# Mutating a helical minibinder against a cyanobacterial DUF86 protein

The target is a DUF86 domain-containing protein from Cyanophyceae. The site lies on a helical surface formed by two stretches of its chain, one near each end. The binder began as a 63-residue design with two helices.

Target sequence: MSRVNPAIVMAKLAYMKQYLLDLIRFKDISLEDYLNSDNHYVVERLLQLIADVQTDVNRHLIKGLGGVQPRENAETAIVINSLGVIEIGLAQKMSASIGLRNVIVHLYDELNPEIVHGAISKTITDYAQYQRQILNYLDALEKNNDA

Starting binder: MNEELLEVFAEMIDYAQRLAKAYEEAADDDDDDDDDDDDAENAKLLKAVVKALKEYRSILLNQ

This is the structural model for those sequences.
């Protein structure tokens, strides 16, 4: 029977935090400057990296909590909500973030750069909430096991 | 906005430090080599996590 390994989760959240710090440099970038030169490529890559770490964390939690792995990565956020890890409003935002990552990676010629630009500030805010809710869940799980 | 990120840093660092100590103490118990090896490895990983988070927090504070 698999169990959640909180050390692995914390290591993944640390990588996510590094990517979020890199993304913060772009939080106030104008659309014009975003599209100029290489800035949009950097942001696109960071959004991909952040969403991919989220997927890894979600699937580790699903496995450790005995949940059913969904076929689609974007559904992993909904599954961890059903397992009590994160709130439903955050789960919907996390699922949408993976959905945007899928457009960046698989449907690039259909990508609307204004949507990606608008996602910068949303990602910073939403993933801070994600990290807090994951941490709170791990802390609560440890305290209950000590009872 | 940066205030929430800073709070999460402190909470993550505190949790990772407490967890690393717990794994370290479990690894010092010599009753099963397989479990002891995993615990020591997890403690080492968490110590690296603490170092990284402290560095990232310093970067954010200096922005």
């Amino acid at each position: 029977m698999s169990r959640v390994n909180p050390a692995i989760v914390m290591a993944k959240l640390a990588y996510m935090k590094q990517y979020l710090l890199d993304l913060i440099r772009f939080k106030d970038i104008s659309l014009e400057d975003y599209l100029n030169s290489d800035n949009h490529y950097v942001v696109e890559r960071l959004l991909q990296l952040i969403a991919d770490v989220q997927t890894d964390v979600n699937r580790h939690l699903i496995k450790g909590l005995g949940g059913v792995q969904p076929r689609e990565n974007a559904e992993t956020a909904i599954v961890i909500n059903s397992l009590g890890v994160i709130e439903i409003g955050l789960a919907q935002k996390m699922s949408a973030s993976i959905g945007l990552r899928n457009v960046i990676v698989h449907l690039y010629d259909e990508l609307n750069p204004e949507i990606v630009h608008g996602a910068i500030s949303k990602t910073i805010t939403d993933y801070a909430q994600y990290q807090r809710q994951i941490l709170n869940y791990l802390d609560a799980l440890e305290k209950n096991n000590d009872a | 906005m940066n205030e929430e990120l800073l709070e999460v840093f402190a909470e993550m660092i505190d949790y990772a430090q407490r967890l690393a100590k717990a794994y370290e103490e479990a690894a010092d118990d010599d009753d099963d080599d397989d479990d002891d090896d995993d615990d020591a490895e997890n403690a080492k990983l968490l110590k690296a996590v603490v170092k990284a988070l402290k560095e990232y927090r310093s970067i954010l504070l200096n922005q």

Every structure and binding outcome here was computed, and none was measured. Each mutant was compared with the parent sequence, meaning the best design up to that point.

## 1. Leu53Ala and Tyr56Arg

With Leu53Ala and Tyr56Arg in the sequence, predicted affinity was far lower, and no reliable complex emerged. On the binder's second helix, Leu53 had rested on target Ala14, while Tyr56 had lain against target Leu21 and hydrogen-bonded to Gln18. Shortening the leucine and trading the ring for a charge probably removed too much nonpolar surface.

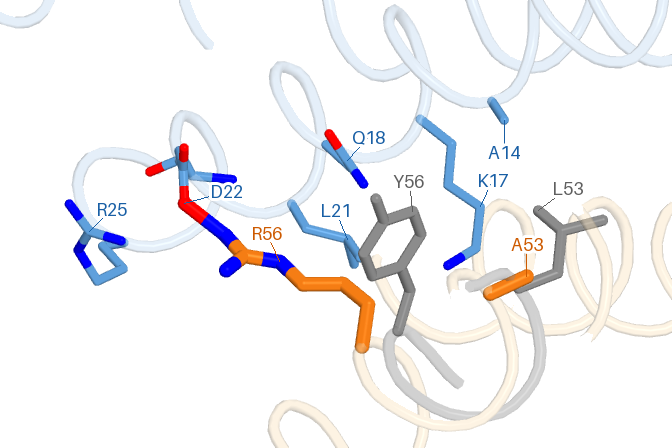
Leu53Ala and Tyr56Arg near target Ala14, Gln18 and Leu21, with old side chains gray, new ones orange and target residues blue. These views use one predicted model apiece and draw its polar contacts as dashes; the text goes by what most predictions agree on, which may be fewer bonds.

## 2. Asn42Tyr, Leu60Met and Gln63Asp

Modelling Asn42Tyr, Leu60Met and Gln63Asp suggested poorer binding. Tyr42 kept the contact with target Ala7 and added a hydrogen bond to target Asn5. Met60 still met target Leu21, and Asp63 gave up only a glancing touch on target Ile24. These contacts did not explain the decline.

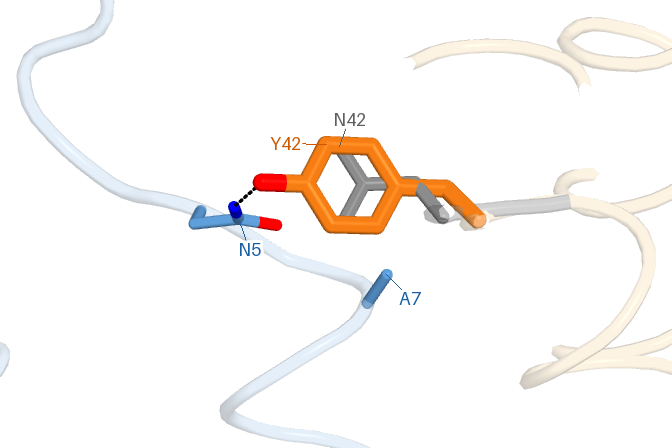
Asn42Tyr beside target Asn5 and Ala7.

## 3. Glu55Arg and Gln63Met

When the binder took on Glu55Arg and Gln63Met, its predicted engagement was enhanced. The terminal glutamine had only grazed target Ile24, whereas methionine settled against target Leu21, plausibly extending the hydrophobic interface. Position 55 made no lasting contact with either side chain, though a charge effect could not be excluded. This mutant became the parent sequence.

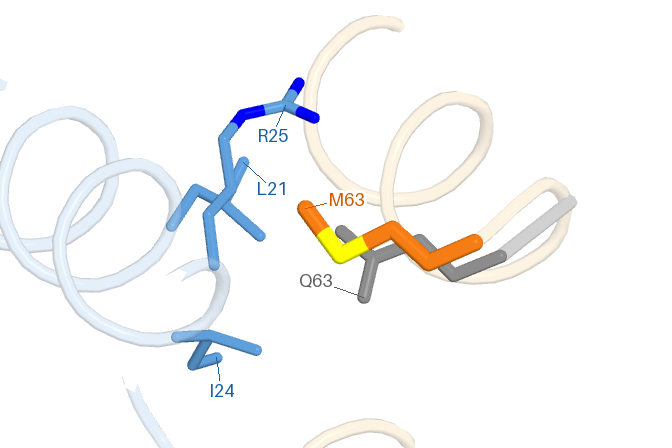
Gln63Met beside target Leu21, Ile24 and Arg25.

## 4. Glu7Ile and Ala16Ile

Glu7Ile and Ala16Ile, both on the first helix, left the modelled hold looser than the parent's. Isoleucine could not replace the salt bridge from binder Glu7 to target Arg132. Ile16 reached target Met10, but binder Leu46 and Val49 lost touch with it, suggesting that the added bulk displaced existing packing.

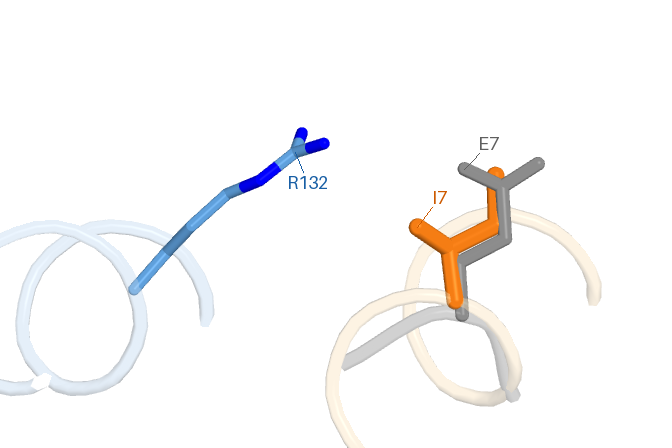
Glu7Ile beside target Arg132.

## 5. Tyr15Asn and Asn42Phe

The binder was altered by Tyr15Asn and Asn42Phe, and its predicted grip loosened greatly, leaving no trustworthy pose. Binder Tyr15 had spanned target Met10, Leu135, Leu138 and Asp139, a largely nonpolar patch that a small amide would cover poorly. The new ring at position 42, by target Ala7, may also have contributed.

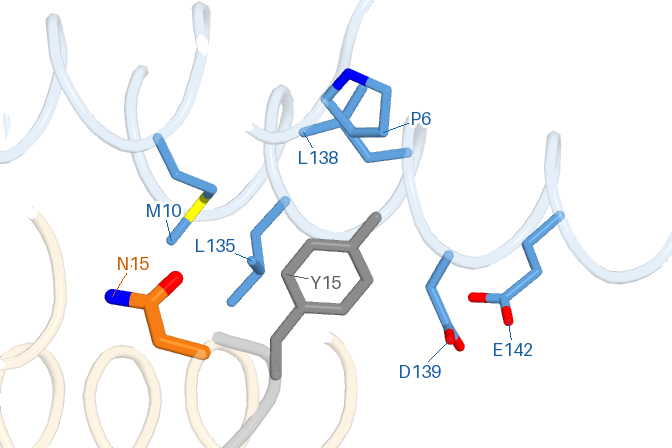
Tyr15Asn laid onto the parent's pose, near target Met10, Leu135, Leu138 and Asp139.

## 6. Phe9Leu, Leu19Ile and Leu46Glu

The Phe9Leu, Leu19Ile and Leu46Glu mutant was judged strongly detrimental to predicted binding, with no dependable placement. Binder Phe9 had lain against target Lys17, Leu19 against target Pro6, and Leu46 against target Ala7 and Met10. Burying a carboxylate at that last position was the likeliest cost, but was not tested alone.

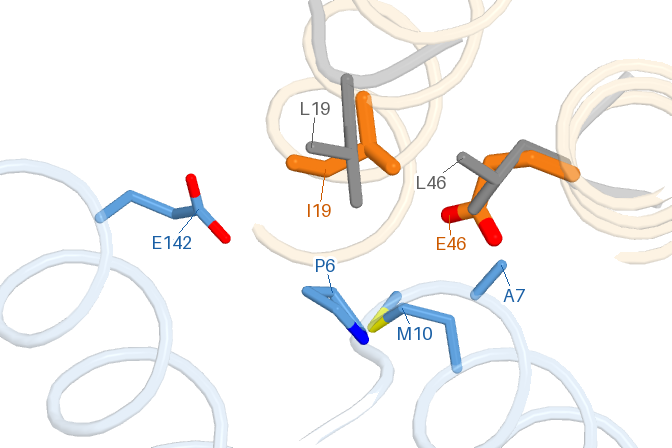
Leu19Ile and Leu46Glu near target Pro6, Ala7 and Met10.

## 7. Leu45Trp and Val49Ile

Once Leu45Trp and Val49Ile were in place, computed affinity fell steeply. Both second-helix residues still touched target Ala11, but position 45 lost target Ala7 and position 49 lost target Met10. Small alanines let helices approach closely, so larger side chains may have propped the two surfaces apart.

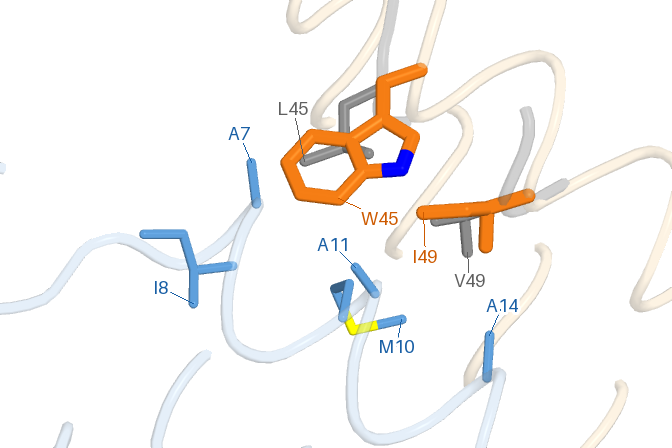
Leu45Trp and Val49Ile near target Ala7, Met10 and Ala11.

## 8. Tyr15Trp and Tyr23His

Calculations on Tyr15Trp and Tyr23His pointed to much poorer binding. Trp15 kept the tyrosine's partners, reached target Pro6 and hydrogen-bonded to target Asp139, but binder Arg18 lost its salt bridge to that aspartate. His23 dropped the tyrosine's faint contacts with target Asn5, Pro6 and Ala7. Either loss might have mattered, though neither clearly explained so large a fall.

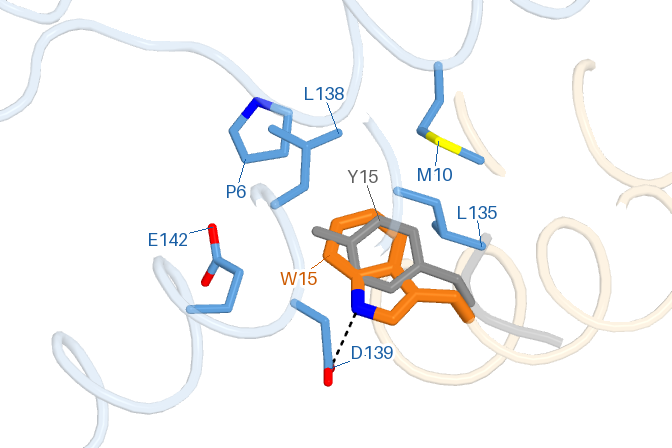
Tyr15Trp among target Pro6, Met10, Leu135, Leu138 and Asp139.

## 9. Val8Ile and Met63Gln

With Val8Ile and Met63Gln, the binder's predicted engagement was essentially preserved. Ile8 added target Gln131 to the valine's contact with target Arg132, while the restored Gln63 let go of target Leu21. A gain and a loss may have cancelled, and the parent sequence was retained.

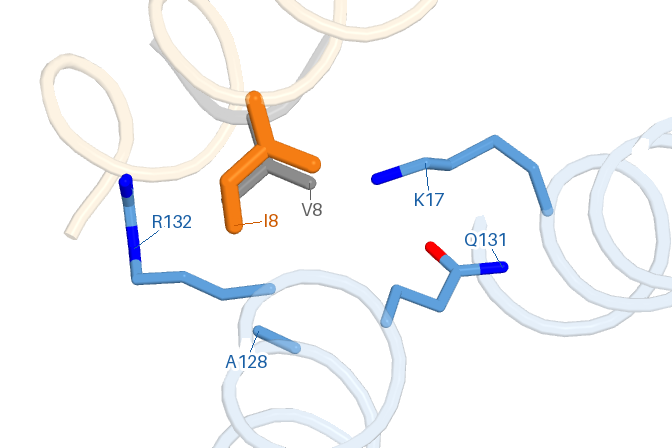
Val8Ile beside target Gln131 and Arg132.

## 10. Met12Tyr, Tyr15Asn and Asn42Tyr

Met12Tyr, Tyr15Asn and Asn42Tyr left the predicted hold far looser, with no convincing complex. Binder Met12 had fitted among target Met10, Leu13 and Lys17, where a rigid ring might not. The aromatic at position 15 was gone again, and position 42 was enlarged, so no single cause could be assigned.

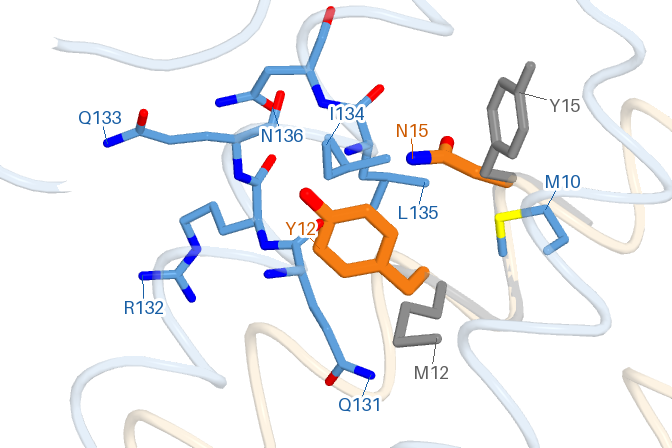
Met12Tyr and Tyr15Asn laid onto the parent's pose, near target Met10, Gln131 and Leu135.

## 11. Met12Asn, Tyr15Phe and Leu60Met

Met12Asn, Tyr15Phe and Leu60Met were introduced together, and the modelled grip loosened. Asn12 hydrogen-bonded to target Lys17 and touched Leu135 but lost Leu13. Phe15 retained the tyrosine's contacts and added target Glu142, while Met60 stayed on target Leu21. A polar amide in greasy surroundings was a plausible cost, although Leu60Met had also appeared in an earlier decline.

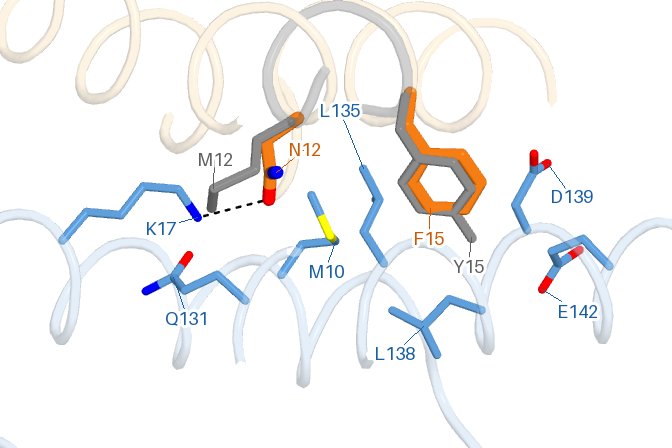
Met12Asn and Tyr15Phe near target Met10, Lys17, Leu135 and Glu142.

## 12. Met12Tyr and Leu53Glu

For Met12Tyr with Leu53Glu, the computed verdict was severely detrimental, and the binder could not be placed with confidence. Binder Leu53 had covered target Ala14 and Lys17. Glutamate might in principle pair with the lysine, but would suit the alanine poorly, and Tyr12 may have crowded the neighbouring surface.

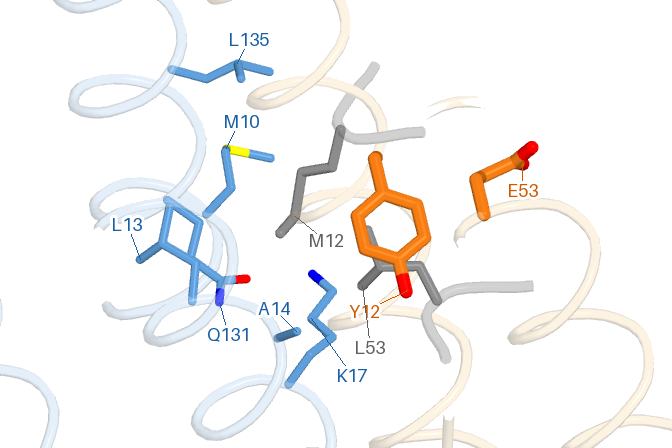
Met12Tyr and Leu53Glu laid onto the parent's pose, near target Met10, Leu13, Ala14 and Lys17.

## 13. Val8Ile and Ala10Asn

Once the binder carried Val8Ile and Ala10Asn, predicted affinity was higher. Ile8, one carbon larger than valine, touched target Ala128 as well as Arg132. Binder position 10 stayed clear of the target. Better filling at position 8 was the visible explanation, though an indirect effect of Asn10 remained possible. Both mutations entered the parent sequence.

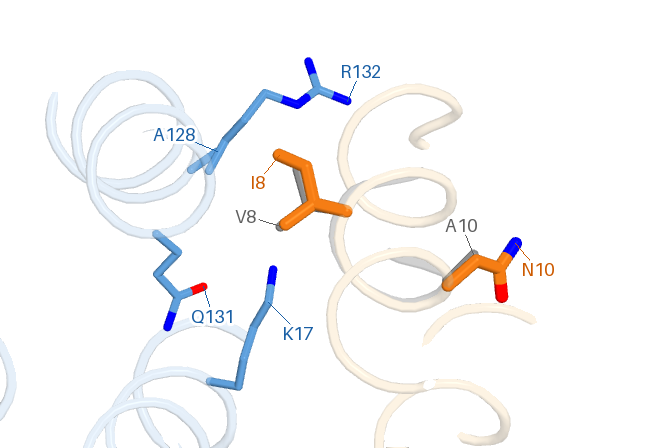
Val8Ile and Ala10Asn, with target Ala128, Gln131 and Arg132.

## 14. Tyr23Glu, Val49Asn and Ile59Lys

Modelling Tyr23Glu, Val49Asn and Ile59Lys indicated far poorer binding. Binder Asn49 kept target Ala11 but lost Met10, Lys59 abandoned target Leu21, and Glu23 lost the tyrosine's light contacts. Binder Leu45 and Met63 also shed partners. Making three positions polar apparently weakened packing at both ends of the interface.

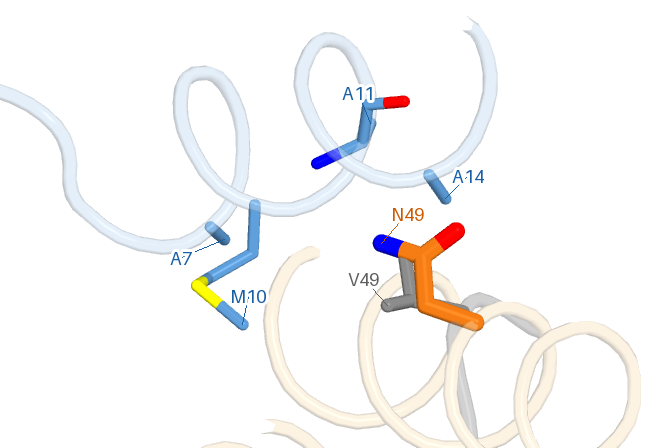
Val49Asn near target Met10 and Ala11.

## 15. Phe9Tyr, Tyr15Phe and Asp36Ala

On taking Phe9Tyr, Tyr15Phe and Asp36Ala, the binder was predicted to engage the target better. Tyr9 kept target Lys17 but left Leu21. Phe15 again added target Glu142, and binder Met12 gained target Leu135. Position 36 stayed outside the interface, though alanine generally favors a helix more than aspartate does. Credit could not be divided, especially as Phe15 had also featured in mutant 11. All three were carried forward.

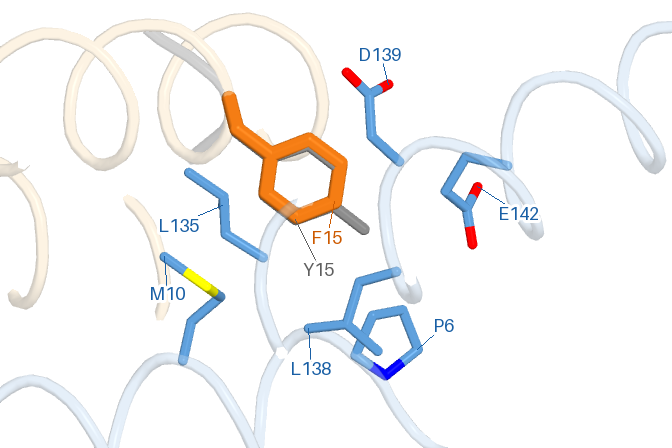
Tyr15Phe among target Met10, Leu135, Leu138, Asp139 and Glu142.

## 16. Leu5His and Tyr9Ile

Leu5His and Tyr9Ile left the predicted hold about as it was. Where leucine had only brushed the target, His5 contacted target Leu20, Ile24, Ile124 and Ala128, hydrogen-bonding to Lys17 and the Ile124 backbone. Binder Ile9 stayed on target Lys17, but binder Met12 and Leu53 lost it, perhaps offsetting the gains. The parent sequence stood.

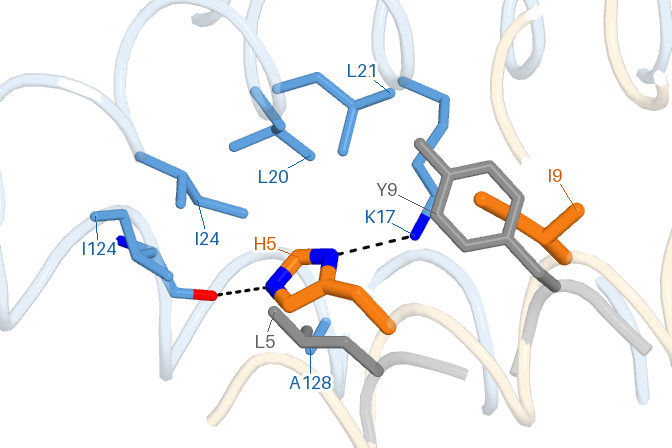
Leu5His and Tyr9Ile near target Lys17, Leu20, Ile24, Ile124 and Ala128.

## 17. Glu4Asp, Leu19Phe and Leu45Phe

The binder was changed by Glu4Asp, Leu19Phe and Leu45Phe, and its computed grip loosened drastically, with no credible pose. Binder Glu4 had reached target Gln129 and Arg132, which a shorter acid might miss. Leu19 had sat against target Pro6 and Glu142, and Leu45 against target Ala7, Ile8 and Ala11, surfaces perhaps too close for rings.

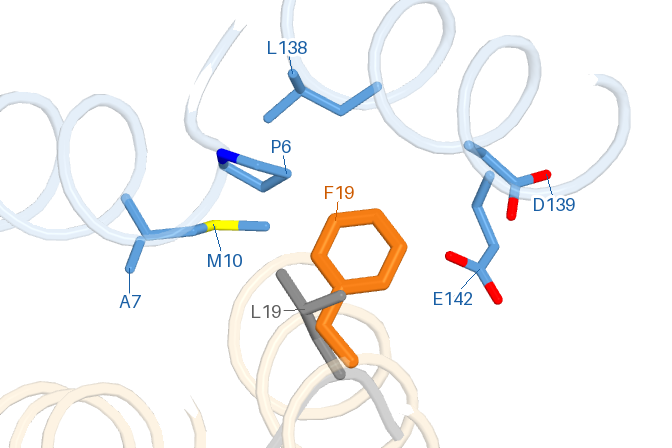
Leu19Phe near target Pro6 and Glu142.

## The resulting design

The best design was mutant 15, which carried Val8Ile, Phe9Tyr, Ala10Asn, Tyr15Phe, Asp36Ala, Glu55Arg and Gln63Met. It was predicted to bind far better than the starting binder, with a confidently modelled interface.

Final binder: MNEELLEIYNEMIDFAQRLAKAYEEAADDDDDDDDADDDAENAKLLKAVVKALKRYRSILLNM

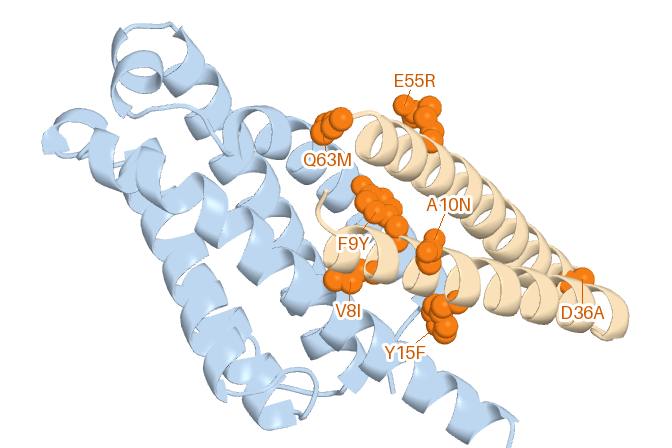
The final complex, with the target pale blue, the binder pale orange and side chains that differ from the start as orange spheres.

## What this target wants

The predictions favored a hydrophobic core edged with salt bridges. On the binder's first helix, that meant a flexible Met12 against target Met10 and Leu13, phenylalanine or tyrosine at 15 over target Leu135 and Leu138, Leu19 by target Pro6, and Ile8 by target Ala128. Binder Glu4, Glu7 and Glu11 paired with target Arg132, and binder Arg18 with target Asp139.

On the second helix, the models preferred aliphatic Leu45, Leu46, Val49 and Leu53 along the target's alanine-rich face. Binder Tyr56 offered both a ring and a hydrogen bond to target Gln18, and joined Ile59, Leu60 and Met63 around target Leu21.

The predictions disfavored polar or charged replacements in this core, aromatics at binder positions 12, 42 and 45, and the loss of binder Tyr23. Because mutations always came in groups, these preferences remain inferences, and extra contacts alone did not guarantee a better predicted binder.